# Side-chain changes in a minibinder against a Glomeraceae kinase-like domain

A surface that mixes hydrophobic and charged side chains poses a double problem: a binder must cover the nonpolar groups while compensating the polar ones for any water it displaces. The site studied here, on a kinase-like domain-containing protein from Glomeraceae, was such a surface, formed largely by helices.

Target sequence: MDIDLRKYLQQNHNQLTWKDRIKITYEIILALSYIHDEKAIHRDLHSGNILFSQFNDRWYISDLGFCGPADKSSTSIYGNLPYIAPEVIVEREYTFASDIYSIAILMWEISSGQPPFINYEHENDIVMNVINGLRPKIVPGTPLEYKNLMKECWDADPLKRPDANALI

Starting minibinder, 87 residues: QLTPRELIRVLILALKIAKRDGLTSKSSAKSFKSMLEKWLSKTPYYKNGSVRVEVVEDEESDGDEPKYKVKYIFNDELQEIYDELLQ

Computed backbone of the complex, before any changes:
Amino acid sequence: MDIDLRKYLQQNHNQLTWKDRIKITYEIILALSYIHDEKAIHRDLHSGNILFSQFNDRWYISDLGFCGPADKSSTSIYGNLPYIAPEVIVEREYTFASDIYSIAILMWEISSGQPPFINYEHENDIVMNVINGLRPKIVPGTPLEYKNLMKECWDADPLKRPDANALI
Amino acid sequence: QLTPRELIRVLILALKIAKRDGLTSKSSAKSFKSMLEKWLSKTPYYKNGSVRVEVVEDEESDGDEPKYKVKYIFNDELQEIYDELLQ
Repeated sequence: MDIDLRKYLQQNHNQLTWKDRIKITYEIILALSYIHDEKAIHRDLHSGNILFSQFNDRWYISDLGFCGPADKSSTSIYGNLPYIAPEVIVEREYTFASDIYSIAILMWEISSGQPPFINYEHENDIVMNVINGLRPKIVPGTPLEYKNLMKECWDADPLKRPDANALI
Repeated sequence: QLTPRELIRVLILALKIAKRDGLTSKSSAKSFKSMLEKWLSKTPYYKNGSVRVEVVEDEESDGDEPKYKVKYIFNDELQEIYDELLQ
């Protein structure tokens, strides 16, 4: 039974070193690079779709994130809004760069142990403010390289975001 | 700086989220209207009167309780985009 990243962070956040957090982040980005190298876009990256494999002791991305029918997408879209890039919110097109935005939110979640925007009661506030540039607050003590990459990955301009291979 | 089409897509999404969350009381609809107006006030579309937000009674209620929703009032240009995107 593979544990997802959300539950893993809930159980272990206070015990993780930055070496641990960087290892998790690296493995997720590597997994995404394989998906993008096959010319696929995941479209549903969030901590519930990041699983730890008991077979090889590696974090991987579940490929089930895009299997929902169109009517289920209204629930999935709203339930996963913190991870959705602002250009997707307004145009509904996912790109490789949209997956990279979701990676930045995951990097923040790994750094903090907290679900993104947990302090917001209403998803409409998240949506409206993200379009205006709202991002998670950088956790004190985040290594400079990690912070700079995270900020690059959640840039409002998708063209300024690095691709997955550049992040490795 | 949202384009007119992007503005309308956000406003449609906001209604879908409010419907999912069951914001049907007069007080919750008024709170939602206030949040929308605060966000819209930073846009040229609100400042120039191209969009207004109202709370109205929902005619689709079959129960004994009145239900409320937010309604957008657009100028002709925005209304045309709204109608197109609802197809």

All structures and effects on binding were computational predictions, and none was measured. Each candidate was made from the best design so far and compared with it.

## E6S

E6S left the binder's predicted hold on the target neither tighter nor looser. In binder helix 1, E6 had rested against target V90. Serine kept that contact and hydrogen-bonded to the V90 backbone and target E91, but binder K16 and I17 lost their packing against target Y78, possibly offsetting the gain. The change was not kept.

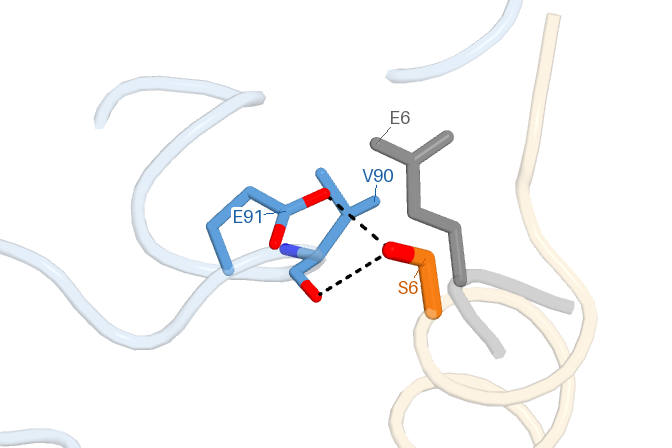
E6S beside target V90 and E91, with the old side chain gray, the new one orange and target residues blue. These views use one predicted model apiece and draw its polar contacts as dashes; only those that persist from model to model count as bonds in the text.

## L2V

L2V sharply reduced predicted binding and was discarded. From a binder loop, L2 had lain against target I131; with valine, the binder could not be placed reliably. The shorter, branched side chain may have lacked the reach for this hydrophobic contact.

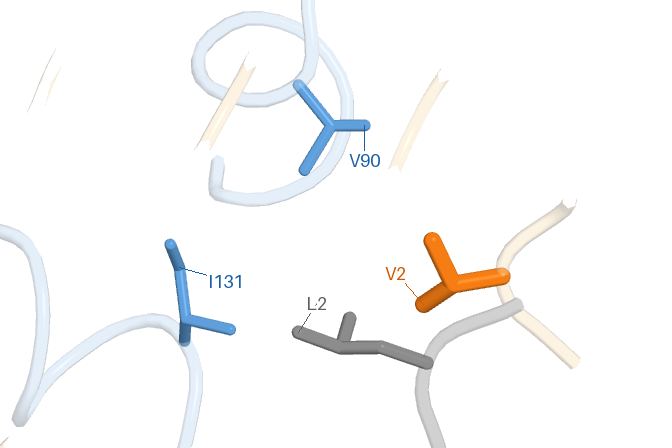
L2V shown with target V90 and I131.

## F32Y + M35I

Predicted affinity after F32Y + M35I was greatly reduced. In binder helix 2, M35 had packed against target N124, which F32 only grazed. The candidate gave no dependable model of the complex, so the added hydroxyl and the loss of flexible methionine both remained possible causes. The starting design stood.

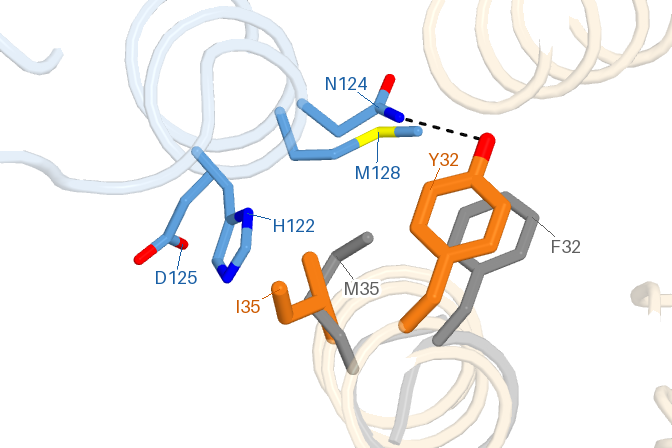
F32Y + M35I shown with target H122, N124, D125 and M128.

## E6Q

With E6Q, the modelled hold on the target became tighter. Glutamine preserved the packing against target V90 and also packed against and hydrogen-bonded to target E91. Binder R9 gained a hydrogen bond to the V90 backbone, although binder I17 lost contact with target Y78. A neutral amide plausibly suited the acidic neighbor better than a carboxylate did. Since serine had also removed the charge without benefit, length probably mattered too. This candidate became the best design so far.

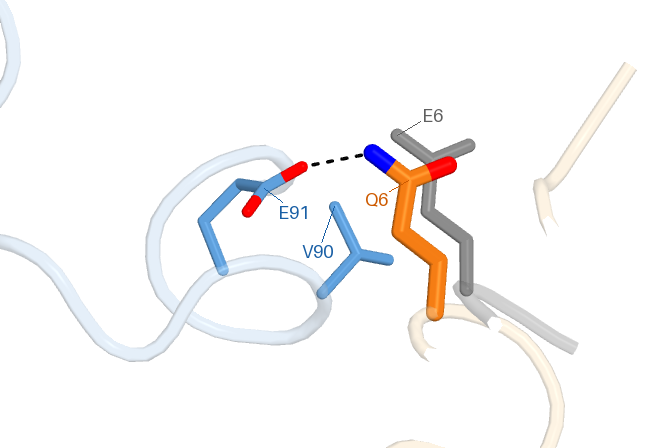
E6Q shown with target V90 and E91.

## R9F + F32V

R9F + F32V greatly weakened predicted binding and was set aside. Binder R9 had formed a salt bridge with target E91 and a hydrogen bond to the target V90 backbone, despite lying near the like-charged target R92. Phenylalanine packed against all three and made a backbone hydrogen bond to R92, but its ring could not replace arginine's polar interactions. Valine at binder position 32 hardly reached target N124, and binder W39 lost its hydrogen bond to the target M128 backbone. Either change could have contributed.

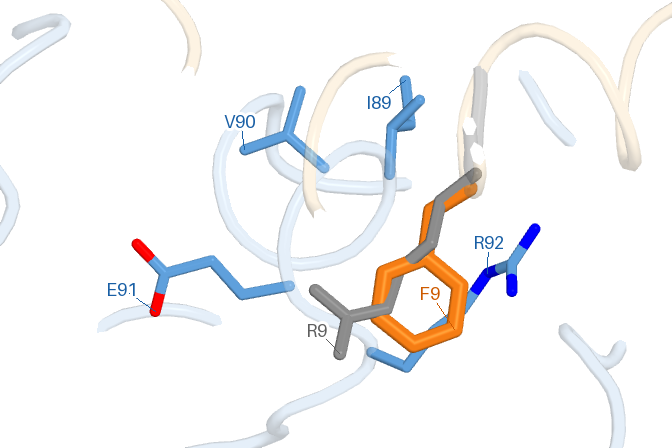
R9F shown with target I89, V90, E91 and R92.

## L15E + S31R

Computed affinity after L15E + S31R was essentially unchanged. Binder position 15 made no lasting target contact as either residue. In helix 2, arginine only brushed target H122, where serine had made no steady contact. Neither change was retained.

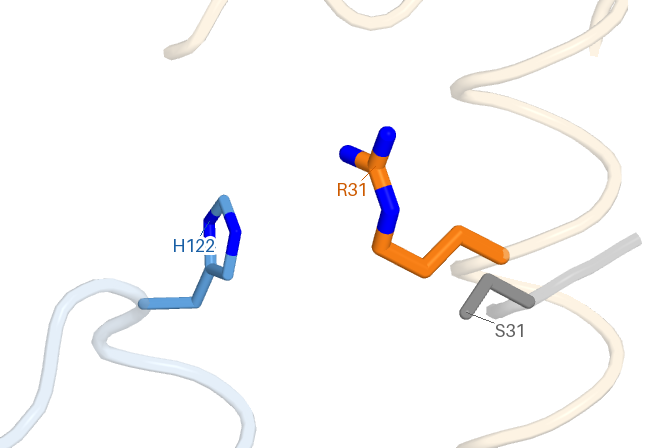
S31R shown with target H122.

## L15E + S34K

L15E + S34K made the predicted hold neither firmer nor weaker. Both binder positions lacked a steady target partner before and after, so the new charges apparently had little to act on. Binder R9 lost its packing against target E91, and the pair was not kept.

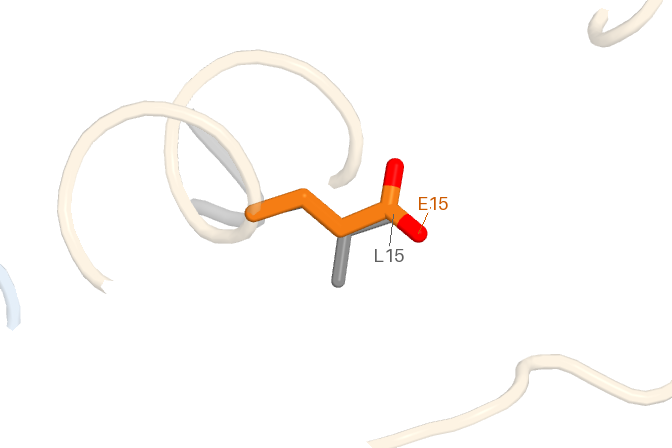
L15E, with no target residue close enough to be drawn.

## L23E + S31R

L23E + S31R boosted predicted binding. Neither original residue had engaged the target steadily. Now E23, in a binder loop, hydrogen-bonded to target H122, while binder R31 packed against that histidine and formed a salt bridge with target D125. Because S31R had brought no gain alongside L15E, the glutamate may have helped to position the histidine for the arginine, but L23E was never tested alone. Both changes joined E6Q in the best design so far.

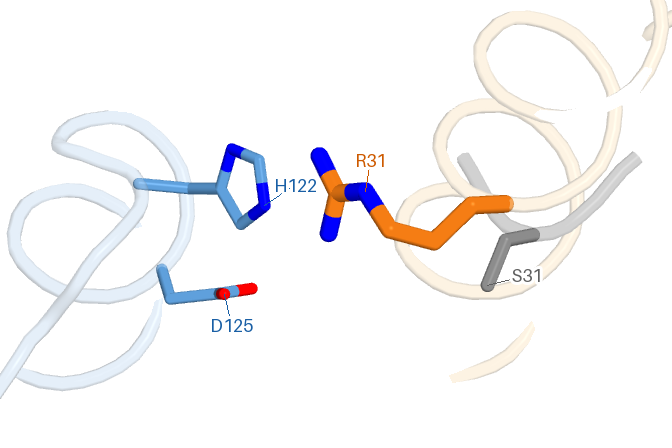
S31R shown with target H122 and D125.

## S28E + L86Q

Expected affinity after S28E + L86Q stayed about the same. Binder positions 28, in helix 2, and 86, in helix 4, had no persistent target contact in either form. Binder F32 settled against target N124 without evident benefit, and the changes were not carried forward.

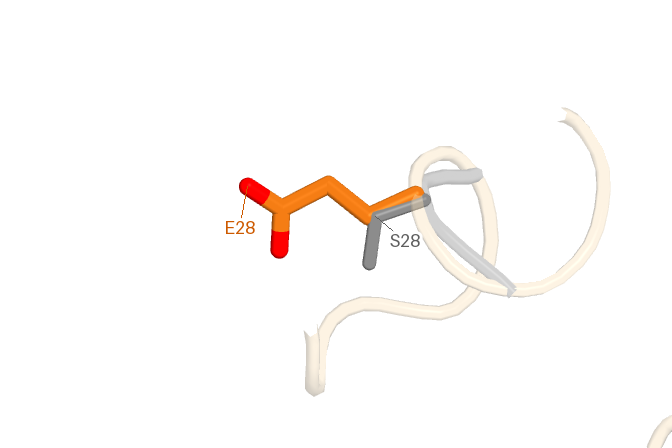
S28E, with no target residue near enough to appear.

## A14E + R31L

Under A14E + R31L, the modelled hold became far looser. Binder E14 kept alanine's backbone hydrogen bond to target N124, added a side-chain bond to it, and packed against target N124 and M128. Binder L31 still lay against target H122 but could not form the salt bridge with D125.

The surrounding contacts also shifted: binder E23 lost its bond to H122, binder V10 left M128, and binder M35 moved from N124 to H122. The lost charge pair, a larger acidic residue crowding the interface, or both may have outweighed the new contacts. The candidate was rejected.

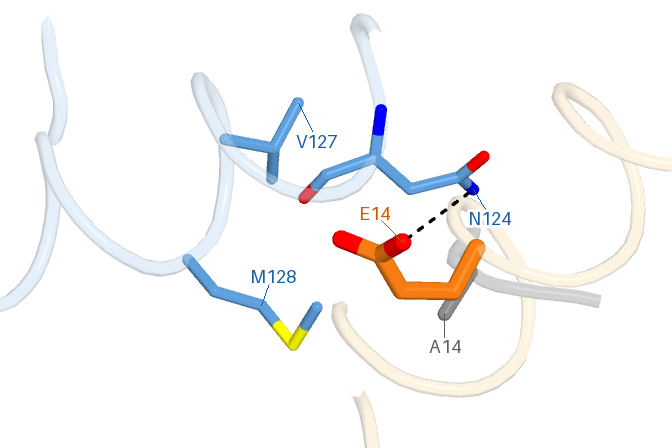
A14E shown with target N124, V127 and M128.

## I17T

I17T cut predicted binding severely and was not adopted. In binder helix 1, isoleucine had packed against target L81 and N124, whereas threonine reached only N124. The smaller, more polar side chain probably left the leucine without a hydrophobic partner.

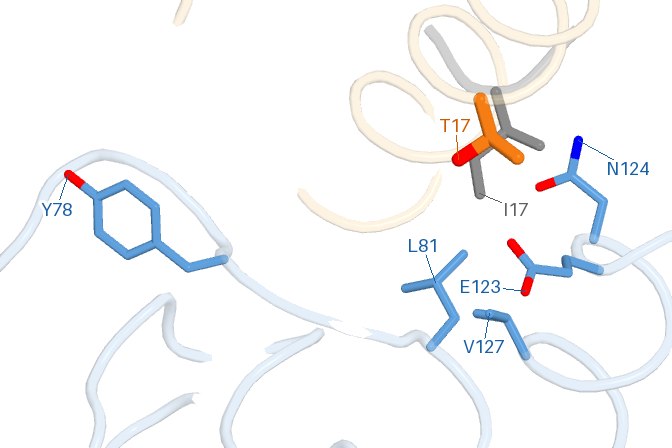
I17T shown with target Y78, L81, E123, N124 and V127.

## S28E + F32L

Predicted affinity after S28E + F32L was much as before. Binder position 28 again found no steady partner, while leucine at 32 packed against target N124, which phenylalanine had only skimmed. An aromatic ring therefore seemed dispensable there, but the best design so far stayed as it was.

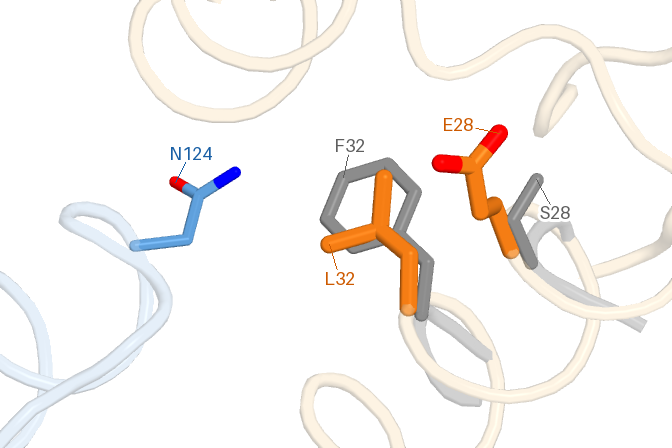
S28E + F32L shown with target N124.

## V10I

V10I loosened the computed hold on the target. Binder V10 had sat against target M128 and I131. Isoleucine kept both contacts and reached target V90, but binder L2 lost its own contact with V90. The extra carbon may have disturbed a patch that was already well filled, and valine was retained.

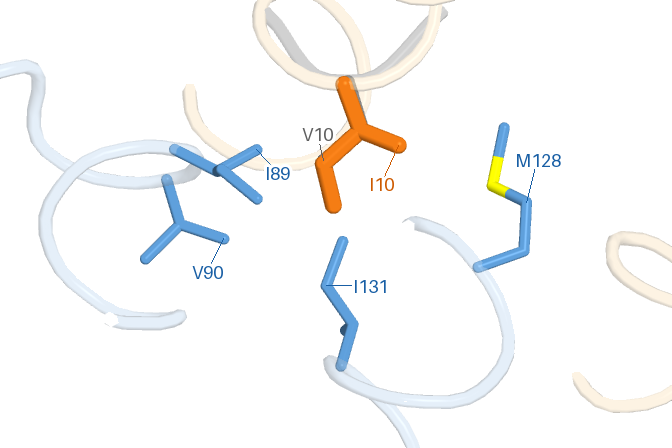
V10I shown with target I89, V90, M128 and I131.

## R20P + R31H

R20P + R31H greatly reduced expected binding and was dropped. Binder R20 had formed a salt bridge with target E123, and binder R31 had paired with target D125 while lying against H122. Neither replacement contacted the target steadily, and binder E23 lost its bond to H122. Proline could also have distorted helix 1, and histidine is shorter than arginine and mostly neutral; their separate costs were not resolved.

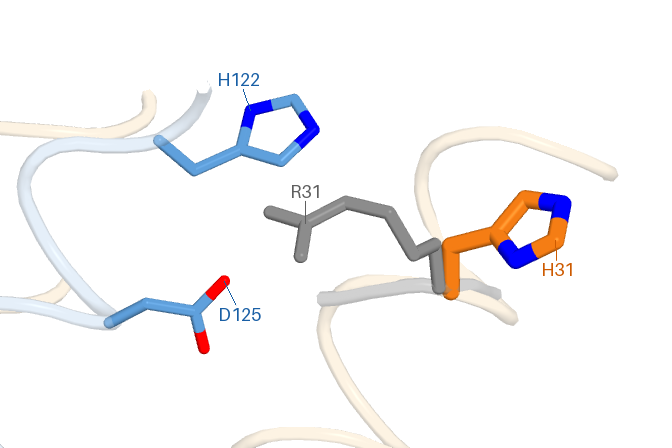
R31H shown with target H122 and D125.

## S27K

Modelled affinity after S27K was effectively unchanged. Neither serine nor lysine at this position in binder helix 2 maintained a target contact, so the added charge apparently went unused. The change was not kept.

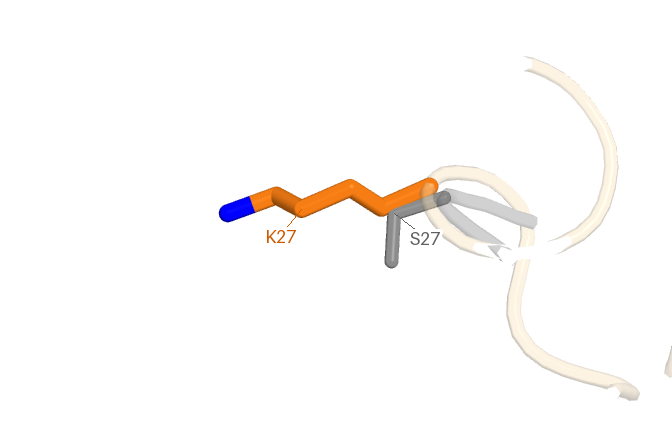
S27K, with no target residue close enough to be drawn.

## The final design and the preferences of the site

The best design overall carried E6Q + L23E + S31R. It was predicted to bind far better than the starting design, and its interface was modelled with confidence.

Final sequence: QLTPRQLIRVLILALKIAKRDGETSKSSAKRFKSMLEKWLSKTPYYKNGSVRVEVVEDEESDGDEPKYKVKYIFNDELQEIYDELLQ

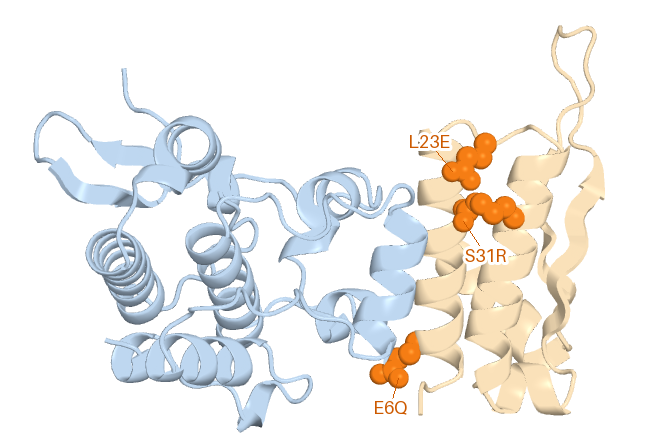
The final complex, with the target pale blue, the binder pale orange and side chains that differ from the start as orange spheres.

The predictions favored closely fitted hydrophobic side chains on the binder: leucine at 2 against target V90, valine at 10 against target M128 and I131, and isoleucine at 17 against target L81 and N124. Binder M35 and W39 added cover over target M128, binder K16 lay against target Y78, and the backbone of binder A14 bonded to N124, although none of these four was varied alone.

Around that packing, the predictions favored long, complementary polar side chains. Binder Q6 and R9 met target E91, binder R20 paired with target E123, and binder E23 and R31 together engaged target H122 and D125.

They disfavored a shorter residue at binder position 2, a larger one at 10 and a small polar one at 17. Every candidate that removed an interface arginine also fared far worse, though always with a second change present, as did F32Y + M35I. Candidates with new charges at binder positions 15, 27, 28 or 34, which had no steady target partner, brought no predicted gain.